User: The target is a NifU C-terminal domain-containing protein from Chloroflexota, of the NIF system for iron-sulfur cluster assembly. Where does this antibody Fv sit on it?

Target: MREKVEEVLRKIRPSLGGTAVALIDFNEGIVKVKILTSSCAAGVPKDMALEILEDQLKEEVPEVKEVIAE

Starting design: VH: EVQLVESGGGVVQPGRSLRLSCAASGFTFDTLSIHWVRQAPGKGLEWVAVIGYRNYGEYYADSVKGRFTISRDNSKSTLYLQMNNLRAEDTAVYYCARRPNFHSVPPGGFLFAFAYWGQGTLVTVSS VL: QSVLTQPPSVSAAPGQKVTISCSGSSSNIGSYAVSWYQQLPGTAPKLLIYDNSKRPSGIPDRFSGSKSGTSATLGITGLQTGDEADYYCGTFDSSRGGYVFGGGTKLTVL

Folding the sequences together gives this model.
Amino acid sequence: MREKVEEVLRKIRPSLGGTAVALIDFNEGIVKVKILTSSCAAGVPKDMALEILEDQLKEEVPEVKEVIAE
Amino acid sequence: EVQLVESGGGVVQPGRSLRLSCAASGFTFDTLSIHWVRQAPGKGLEWVAVIGYRNYGEYYADSVKGRFTISRDNSKSTLYLQMNNLRAEDTAVYYCARRPNFHSVPPGGFLFAFAYWGQGTLVTVSS
Amino acid sequence: QSVLTQPPSVSAAPGQKVTISCSGSSSNIGSYAVSWYQQLPGTAPKLLIYDNSKRPSGIPDRFSGSKSGTSATLGITGLQTGDEADYYCGTFDSSRGGYVFGGGTKLTVL
Repeated sequence: MREKVEEVLRKIRPSLGGTAVALIDFNEGIVKVKILTSSCAAGVPKDMALEILEDQLKEEVPEVKEVIAE
Repeated sequence: EVQLVESGGGVVQPGRSLRLSCAASGFTFDTLSIHWVRQAPGKGLEWVAVIGYRNYGEYYADSVKGRFTISRDNSKSTLYLQMNNLRAEDTAVYYCARRPNFHSVPPGGFLFAFAYWGQGTLVTVSS
Repeated sequence: QSVLTQPPSVSAAPGQKVTISCSGSSSNIGSYAVSWYQQLPGTAPKLLIYDNSKRPSGIPDRFSGSKSGTSATLGITGLQTGDEADYYCGTFDSSRGGYVFGGGTKLTVL
């Protein structure tokens, strides 16, 4: 479960430009992540990154109910 | 089948306000960002605004910042664009647009693509 | 004053092929996936190409897309009179924090 979540994060990383996403916690279907934006490189907006991640995680990891940001 | 239907367009004088609506059906409304895109008569497409999933954020083109507000009502599956202090250059057909939801498409490959469009609603700002 | 530069018009005869260019920068085409849209007269845009080169279901394979560096290209072979339309490229632009379109290309089939 956690390993599968981290694999999904690696898959979407190239699509996010300068926006990075790190797993904080996965508990009771809630995936909590930290969104890191770089002042040196622009990336997709935080809420678009969360939308991509939630959509893909629900497809690949049935236990996921939602994704929230720290 | 996905449907997006815009309404609320009309003829208004400069300085006035209008509120556009986009009624959505055929998909889970509260899981996707939705955009407004406009097209002035005889001109090209111009992106206007987006509202993110769960109302995490709203982003605007520089041409409308401070005058337009995007919002959504997930219980009615409806997207809104509140347009204040309208100018002649805001005259356009306004479309709402949504990305594809393709299970077999690599993540992010369709983030910046608009697979679904409404038919548009015309806003004319004229004295 | 579109962010992405397209030729204003192109033309070719039925059955022939045409290409439409879209020129951008490292903040857009150089970094993000490009989409192409077809707009028939009096209608809303229709997604033609996404992720630089992929076709949605229902788009025939005579439509193709590619990207190199900060430029993208739409190719159309076997031109038909029904292909007469305006064509737009689009992508995310990180310097503006939003989506950008090309100025559009009018395709005439003579």

Advisor: It covers an acidic helical stretch from D47 to E60, with hydrophobic M48 and I52, and the neighboring A42 to P45 loop. Nearby lies the segment from K11 to G17. All structures and outcomes here are computed predictions, untested by experiment. Numbering is sequential along each chain. Antibody residues are marked heavy or light, and unmarked ones are the target's.

User: What happens with heavy T31D and light Y32F?

Advisor: Heavy T31 grazes E51, and light Y32 in CDR-L1 hydrogen-bonds to the A42 backbone. The pair is predicted to be neutral. Heavy D31 skims D55, while light F32 lies against G17 and A42 to V44, perhaps making up for the lost hydrogen bond.

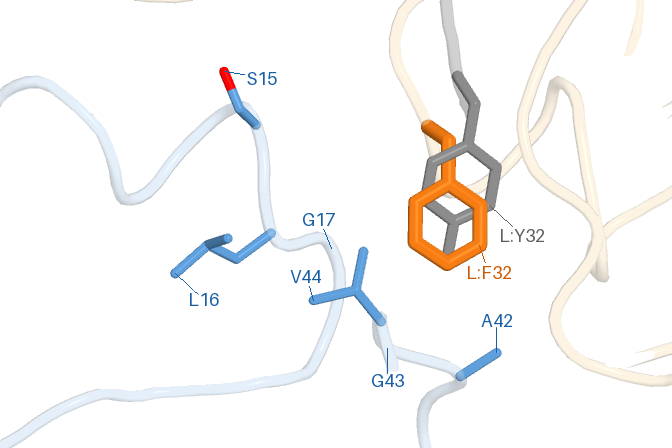
Light Y32F near target G17 and A42 to V44, with the old side chain gray, the new one orange and target residues blue. Dashes in these pictures mark polar contacts in a single prediction; the text goes by what most predictions agree on, which may be fewer bonds.

User: And heavy V50G with heavy S104N?

Advisor: Heavy V50 only brushes M48, and heavy S104 has no stable contact. This variant ranks about the same. Heavy G50 makes no contact and heavy N104 gains a backbone hydrogen bond to E59, but light-chain contacts with A42 disappear, possibly offsetting it.

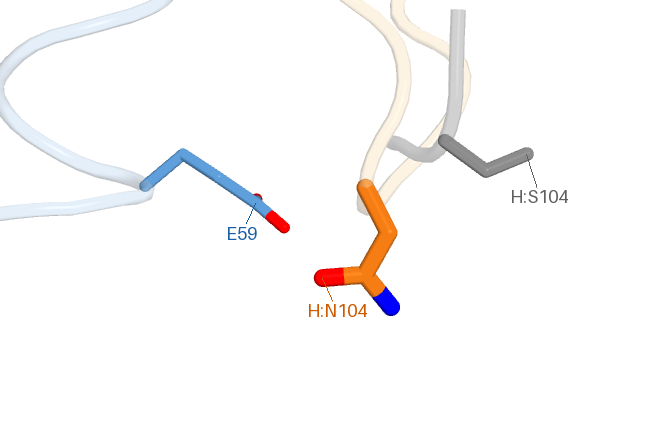
Heavy S104N beside target E59.

User: Heavy Y56 rests on D47 and L50, and light F92 on V44 and P45. What about heavy Y56S with light F92S?

Advisor: It ranks worse, and its placement is too uncertain to describe contacts. Serine offers little nonpolar surface, so losing either ring could be responsible.

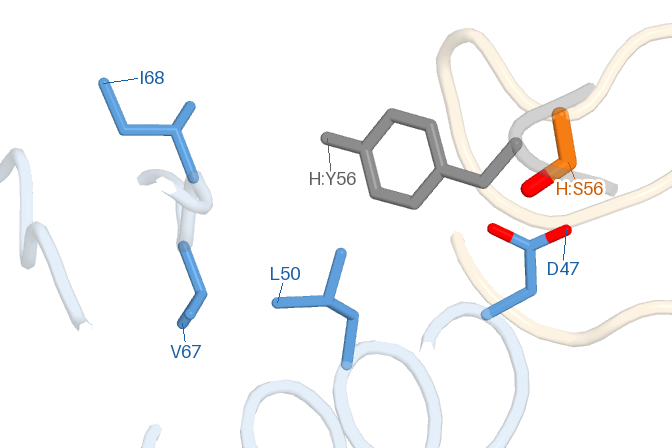
Heavy Y56S with target D47, L50 and V67.

User: What about heavy Y53E, heavy P107V and light F92Y?

Advisor: Heavy Y53 lies against E51 and hydrogen-bonds to E54, heavy P107 touches Q56, and light F92 covers V44 and P45. The combination is predicted to be deleterious, again without a reliable binding mode. A glutamate facing the acidic helix may be repelled, though the other replacements could also contribute.

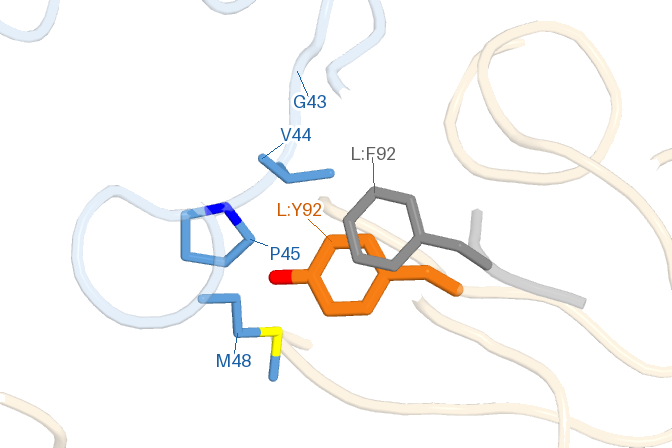
Light F92Y with target V44, P45 and M48.

User: In CDR-H3, heavy G108 skims S15 and heavy L111 contacts V44 and I52. How do heavy G108D and heavy L111K fare?

Advisor: The ranking is essentially unchanged. Neither new residue keeps a lasting contact, and heavy F112 leaves V44. Charges are a poor match for a nonpolar patch, so the contacts do not explain this tolerance.

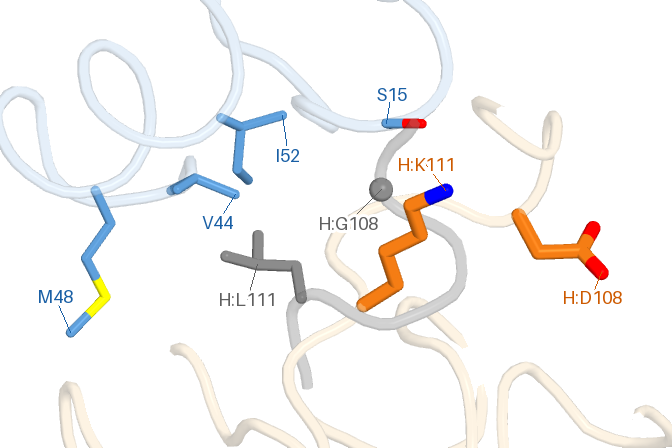
Heavy L111K and heavy G108D near target S15, V44 and I52.

User: Suppose heavy L111V is paired with light Y32H.

Advisor: These replace the leucine on V44 and I52 and the tyrosine bonded to A42, with a neutral predicted effect. Heavy V111 retains I52, while light H32 loses contact. Neither original side chain seems essential in this arrangement.

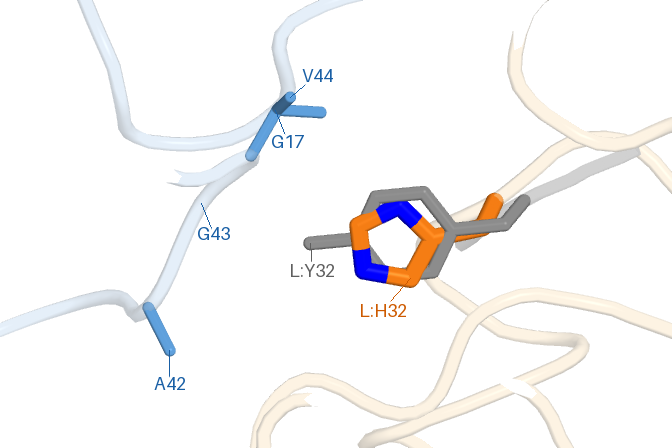
Light Y32H near target G17, A42 and V44.

User: Neither heavy G52 nor heavy P106 consistently touches the target. Do heavy G52S and heavy P106D change anything?

Advisor: The variant ranks level with the starting design. Heavy S52 reaches D47, and heavy D106 stays clear of the target, which may be why its charge is tolerated.

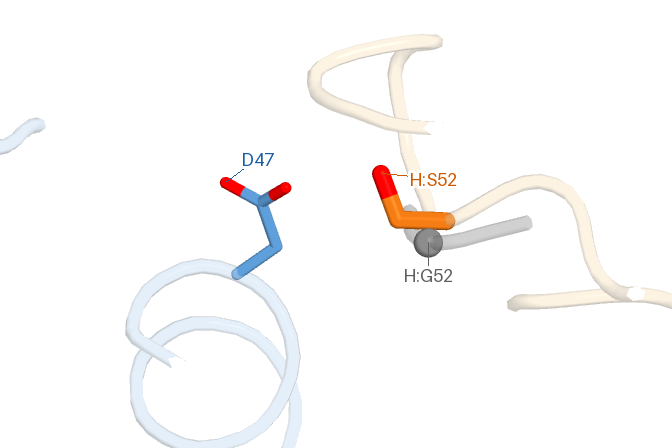
Heavy G52S beside target D47.

User: How about heavy L32N and heavy Y53H?

Advisor: Heavy L32 grazes E51, while heavy Y53 in CDR-H2 engages E51 and E54. The predicted effect is neutral. Heavy N32 makes no contact, but heavy H53 hydrogen-bonds to E51 and D55, as suits a polar ring facing carboxylates. Heavy R99 loses its salt bridge to E51, perhaps cancelling any gain.

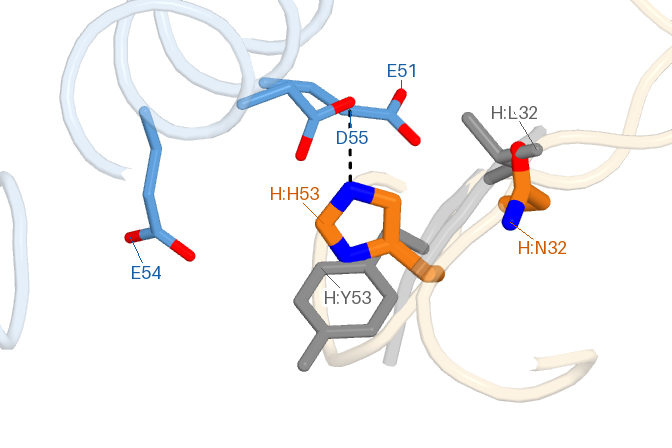
Heavy Y53H and heavy L32N with target E51, E54 and D55, the old binder overlaid on the new pose.

User: And heavy G109A, heavy L111I and light S94D?

Advisor: The old residues respectively brush S15, contact V44 and I52, and rest on A42. This variant ranks about the same, leaving the starting design as the current lead. Heavy A109 has no contact, heavy I111 meets M48 and I52, and light D94 stays on A42. Isoleucine probably just does leucine's job.

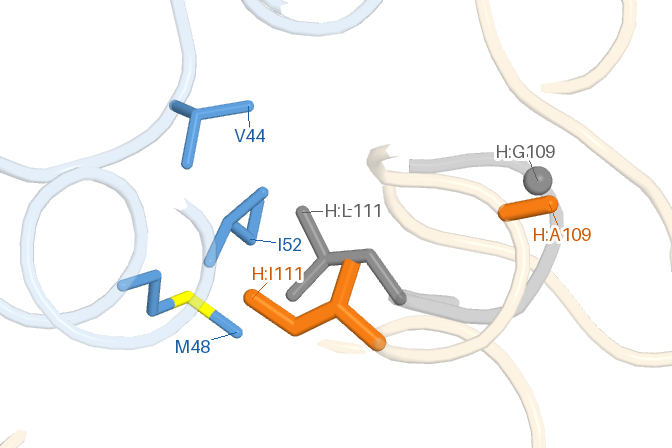
Heavy L111I and heavy G109A near target V44, M48 and I52.

User: What do heavy G57K, heavy L111F and light Y32F do together?

Advisor: Heavy G57 makes a backbone hydrogen bond to D47, heavy L111 sits on V44 and I52, and light Y32 bonds to A42. The variant ranks far better and becomes the current lead. The antibody shifts, with heavy F111 spanning I52, D55 and Q56, and light F32 covering L16, G17, G43 and V44. Heavy K57 only grazes D47, though its charge suits the area, and heavy R54 gains contacts with L50 and E51. Broader aromatic coverage may help, but light Y32F was also in a neutral variant, and no replacement can be credited alone.

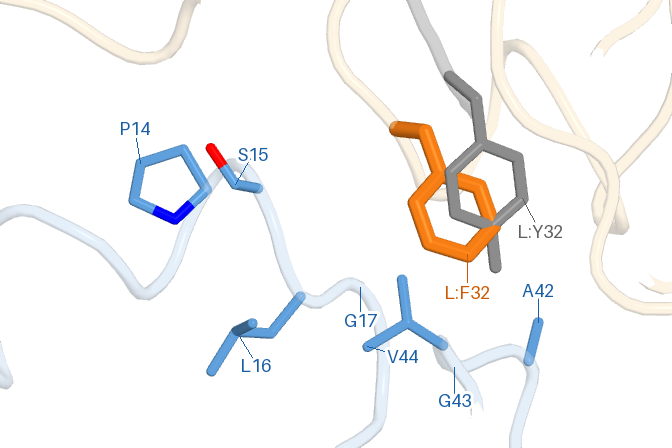
Light Y32F among target L16, G17, G43 and V44.

User: From there, what about heavy K57Y and heavy F112T?

Advisor: Heavy K57 skims D47, while heavy F112 covers V44, M48 and I52. Together they are predicted to be deleterious. Heavy Y57 lies along D47, M48 and E51, hydrogen-bonding to E51, but heavy T112 loses contact. Uncovering the hydrophobic patch, or dropping a positive charge, may outweigh those gains.

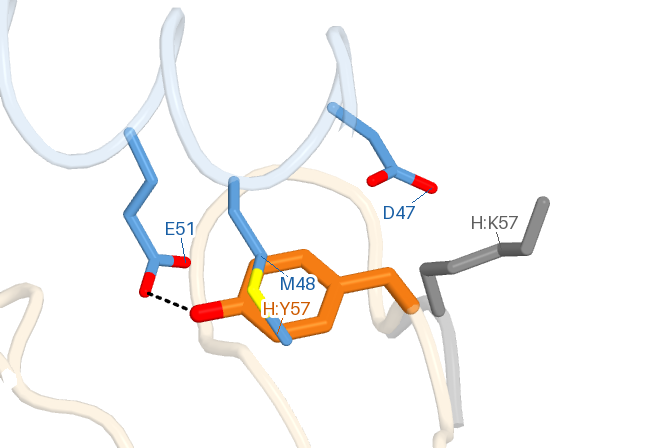
Heavy K57Y with target D47, M48 and E51.

User: What if heavy K57G and heavy F111L restore the original residues, alongside heavy F102H?

Advisor: In the current lead, heavy K57 brushes D47, heavy F111 spans I52 to Q56, and heavy F102 lies on D55, Q56 and E59. The variant ranks worse. Heavy H102 keeps the same partners, heavy G57 regains its bond to D47, and heavy L111 retreats to M48 and I52. Heavy R54 also loses its contacts with L50 and E51. The reversions are plausible causes, although the histidine is not excluded.

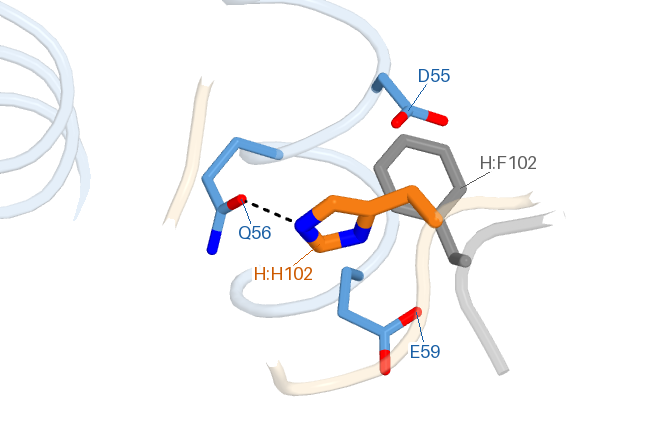
Heavy F102H with target D55, Q56 and E59, the old binder overlaid on the new pose.

User: How does heavy F102G do with light S31Y?

Advisor: Heavy F102 covers D55, Q56 and E59, and light S31 faintly contacts P14, G17 and A42. The prediction is deleterious. Heavy G102 scarcely reaches E59, light Y31 rests on G17, and heavy F111 leaves D55 and Q56. Glycine may loosen CDR-H3, with too little compensation from the tyrosine.

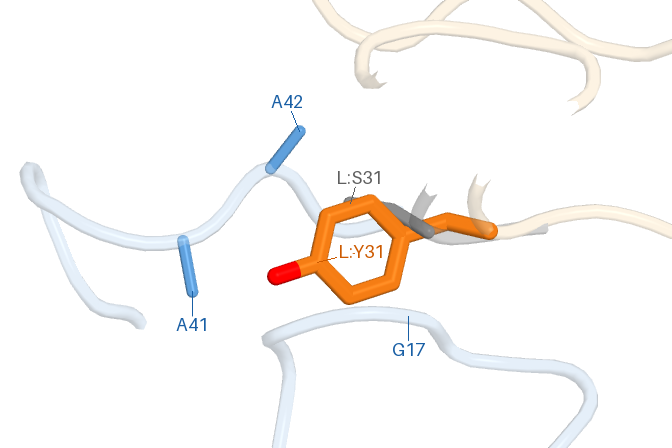
Light S31Y near target G17, A41 and A42.

User: And heavy R54F with heavy F111N?

Advisor: Heavy R54 forms a salt bridge with E54, touches L50 and hydrogen-bonds to E51 and the V67 backbone. Heavy F111 covers I52, D55 and Q56. This variant ranks far worse. Heavy F54 meets E54 and K58 but cannot form a salt bridge, while heavy N111 hydrogen-bonds to S15 and still touches I52. Losing charge pairing and aromatic bulk together is the likely cost.

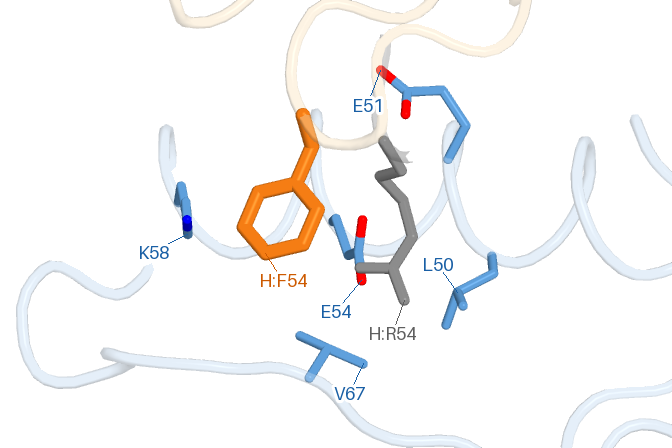
Heavy R54F with target L50, E51, E54, K58 and V67.

User: What about heavy T31V, light S31R and light F92I?

Advisor: Heavy T31 grazes D55, light S31 brushes P14, G17 and A42, and light F92 in CDR-L3 covers V44, P45 and M48. The set is predicted to be strongly deleterious. Heavy V31 still grazes D55, and light R31 hydrogen-bonds to the A42 backbone, but light I92 hardly reaches V44. Heavy F112 also leaves V44, so poorer hydrophobic coverage is a reasonable suspect.

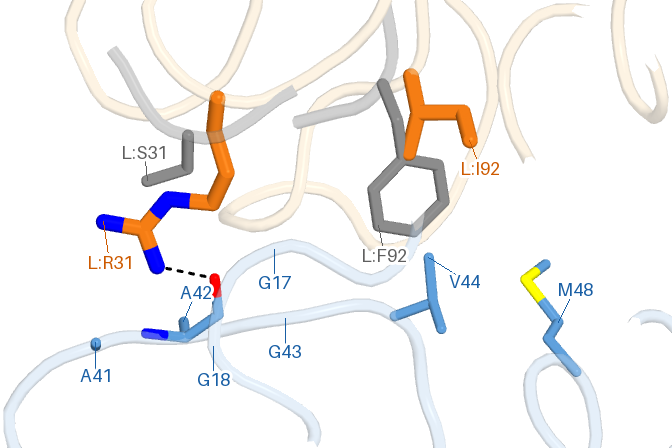
Light S31R and light F92I near target G17, A42, V44 and M48.

User: And if light S31R comes with heavy F102A?

Advisor: These replace the serine skimming G17 and A42 and the ring on D55, Q56 and E59. The variant ranks better and is now the current lead. Light R31 hydrogen-bonds to the G17 and A42 backbones, a natural role for arginine's donor groups. Heavy A102 keeps E59, while heavy F110 takes over D55 and Q56, apparently making the old ring dispensable. Either replacement may drive the gain, and the arginine's earlier setback probably reflects its companions.

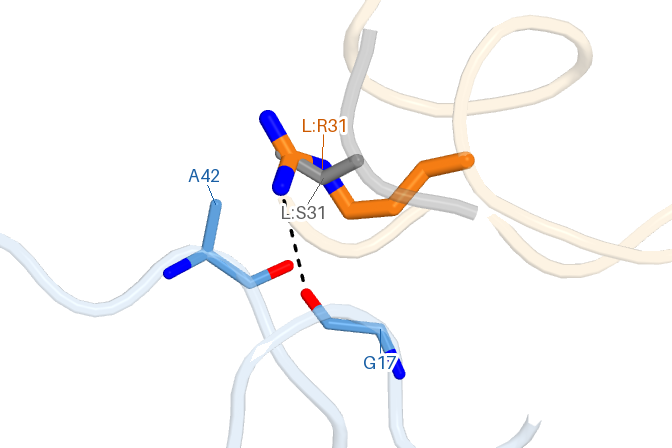
Light S31R with target G17 and A42.

User: Heavy F111 now lies on E51 and I52, and light G97 has no regular partner. What do heavy F111Y and light G97V bring?

Advisor: They are predicted to be beneficial, and both carry forward into the current lead. Heavy Y111 contacts M48, E51 and I52 and hydrogen-bonds to E51, while light V97 reaches P45. Tyrosine plausibly suits this border between nonpolar and acidic surface, and valine adds hydrophobic contact, but their shares cannot be separated.

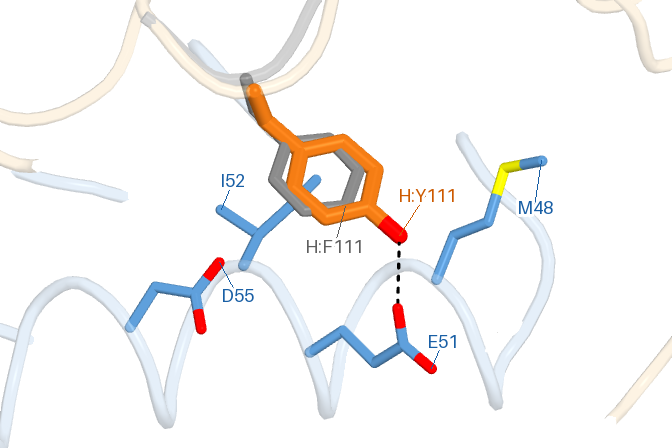
Heavy F111Y with target M48, E51, I52 and D55.

User: What about heavy G52S, heavy G109I and heavy Y111F?

Advisor: The glycines brush E51 and S15 respectively, and heavy Y111 covers M48 and I52 while bonding to E51. The variant ranks worse. Heavy S52 hydrogen-bonds to E51, heavy I109 meets K11, I12 and S15, and heavy F111 contacts E51, I52 and D55. The tyrosine's hydrogen bond is gone, as are those from heavy R54 to E51 and heavy N55 to D47. The missing hydroxyl may matter, or the larger residues may disturb the loops.

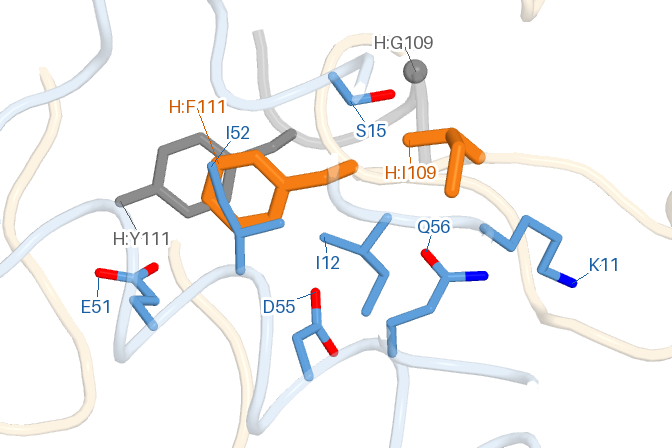
Heavy Y111F and heavy G109I near target K11, I12, S15, E51, I52 and D55.

User: Which design is best overall?

Advisor: The one carrying heavy G57K, heavy F102A, heavy L111Y, light S31R, light Y32F and light G97V. It ranks far better than the start, and its interface is predicted with confidence.

Final design: VH: EVQLVESGGGVVQPGRSLRLSCAASGFTFDTLSIHWVRQAPGKGLEWVAVIGYRNYKEYYADSVKGRFTISRDNSKSTLYLQMNNLRAEDTAVYYCARRPNAHSVPPGGFYFAFAYWGQGTLVTVSS VL: QSVLTQPPSVSAAPGQKVTISCSGSSSNIGRFAVSWYQQLPGTAPKLLIYDNSKRPSGIPDRFSGSKSGTSATLGITGLQTGDEADYYCGTFDSSRVGYVFGGGTKLTVL

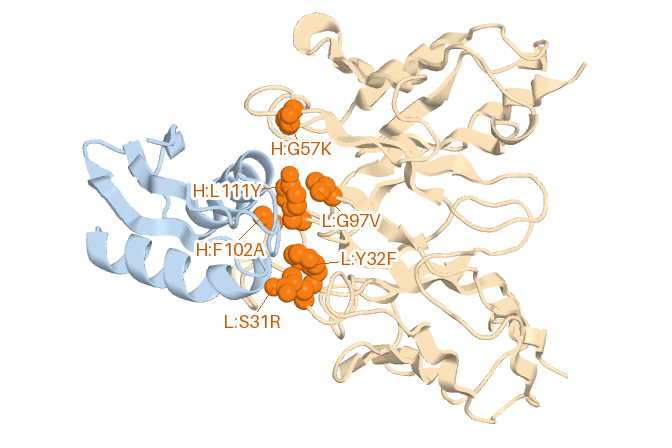
The final complex, with the target pale blue, the antibody pale orange and side chains differing from the start as orange spheres.

User: So what does this target want from a binder?

Advisor: The predictions favor aromatic cover over V44, P45, M48 and I52, supplied by light F92, heavy F112 and heavy Y111, with light V97 at the edge. Along the acidic helix they favor positive charges and hydrogen-bond donors: heavy R54 at E54, heavy R99 at D55, heavy N55 and heavy K57 at D47, and heavy S33 and heavy Y111 at E51. Around G17 and A42, they favor light R31 bonding to the backbone, beside the nonpolar ring of light F32. Heavy position 102 can be small when heavy F110 covers D55 and Q56.

They argue against replacing light F92, heavy F112 or heavy R54, shrinking the ring at heavy 111 once it is in place, or putting an acid at heavy 53. Since replacements always come in groups, these preferences remain inferences, and extra hydrogen bonds alone do not ensure a better ranking.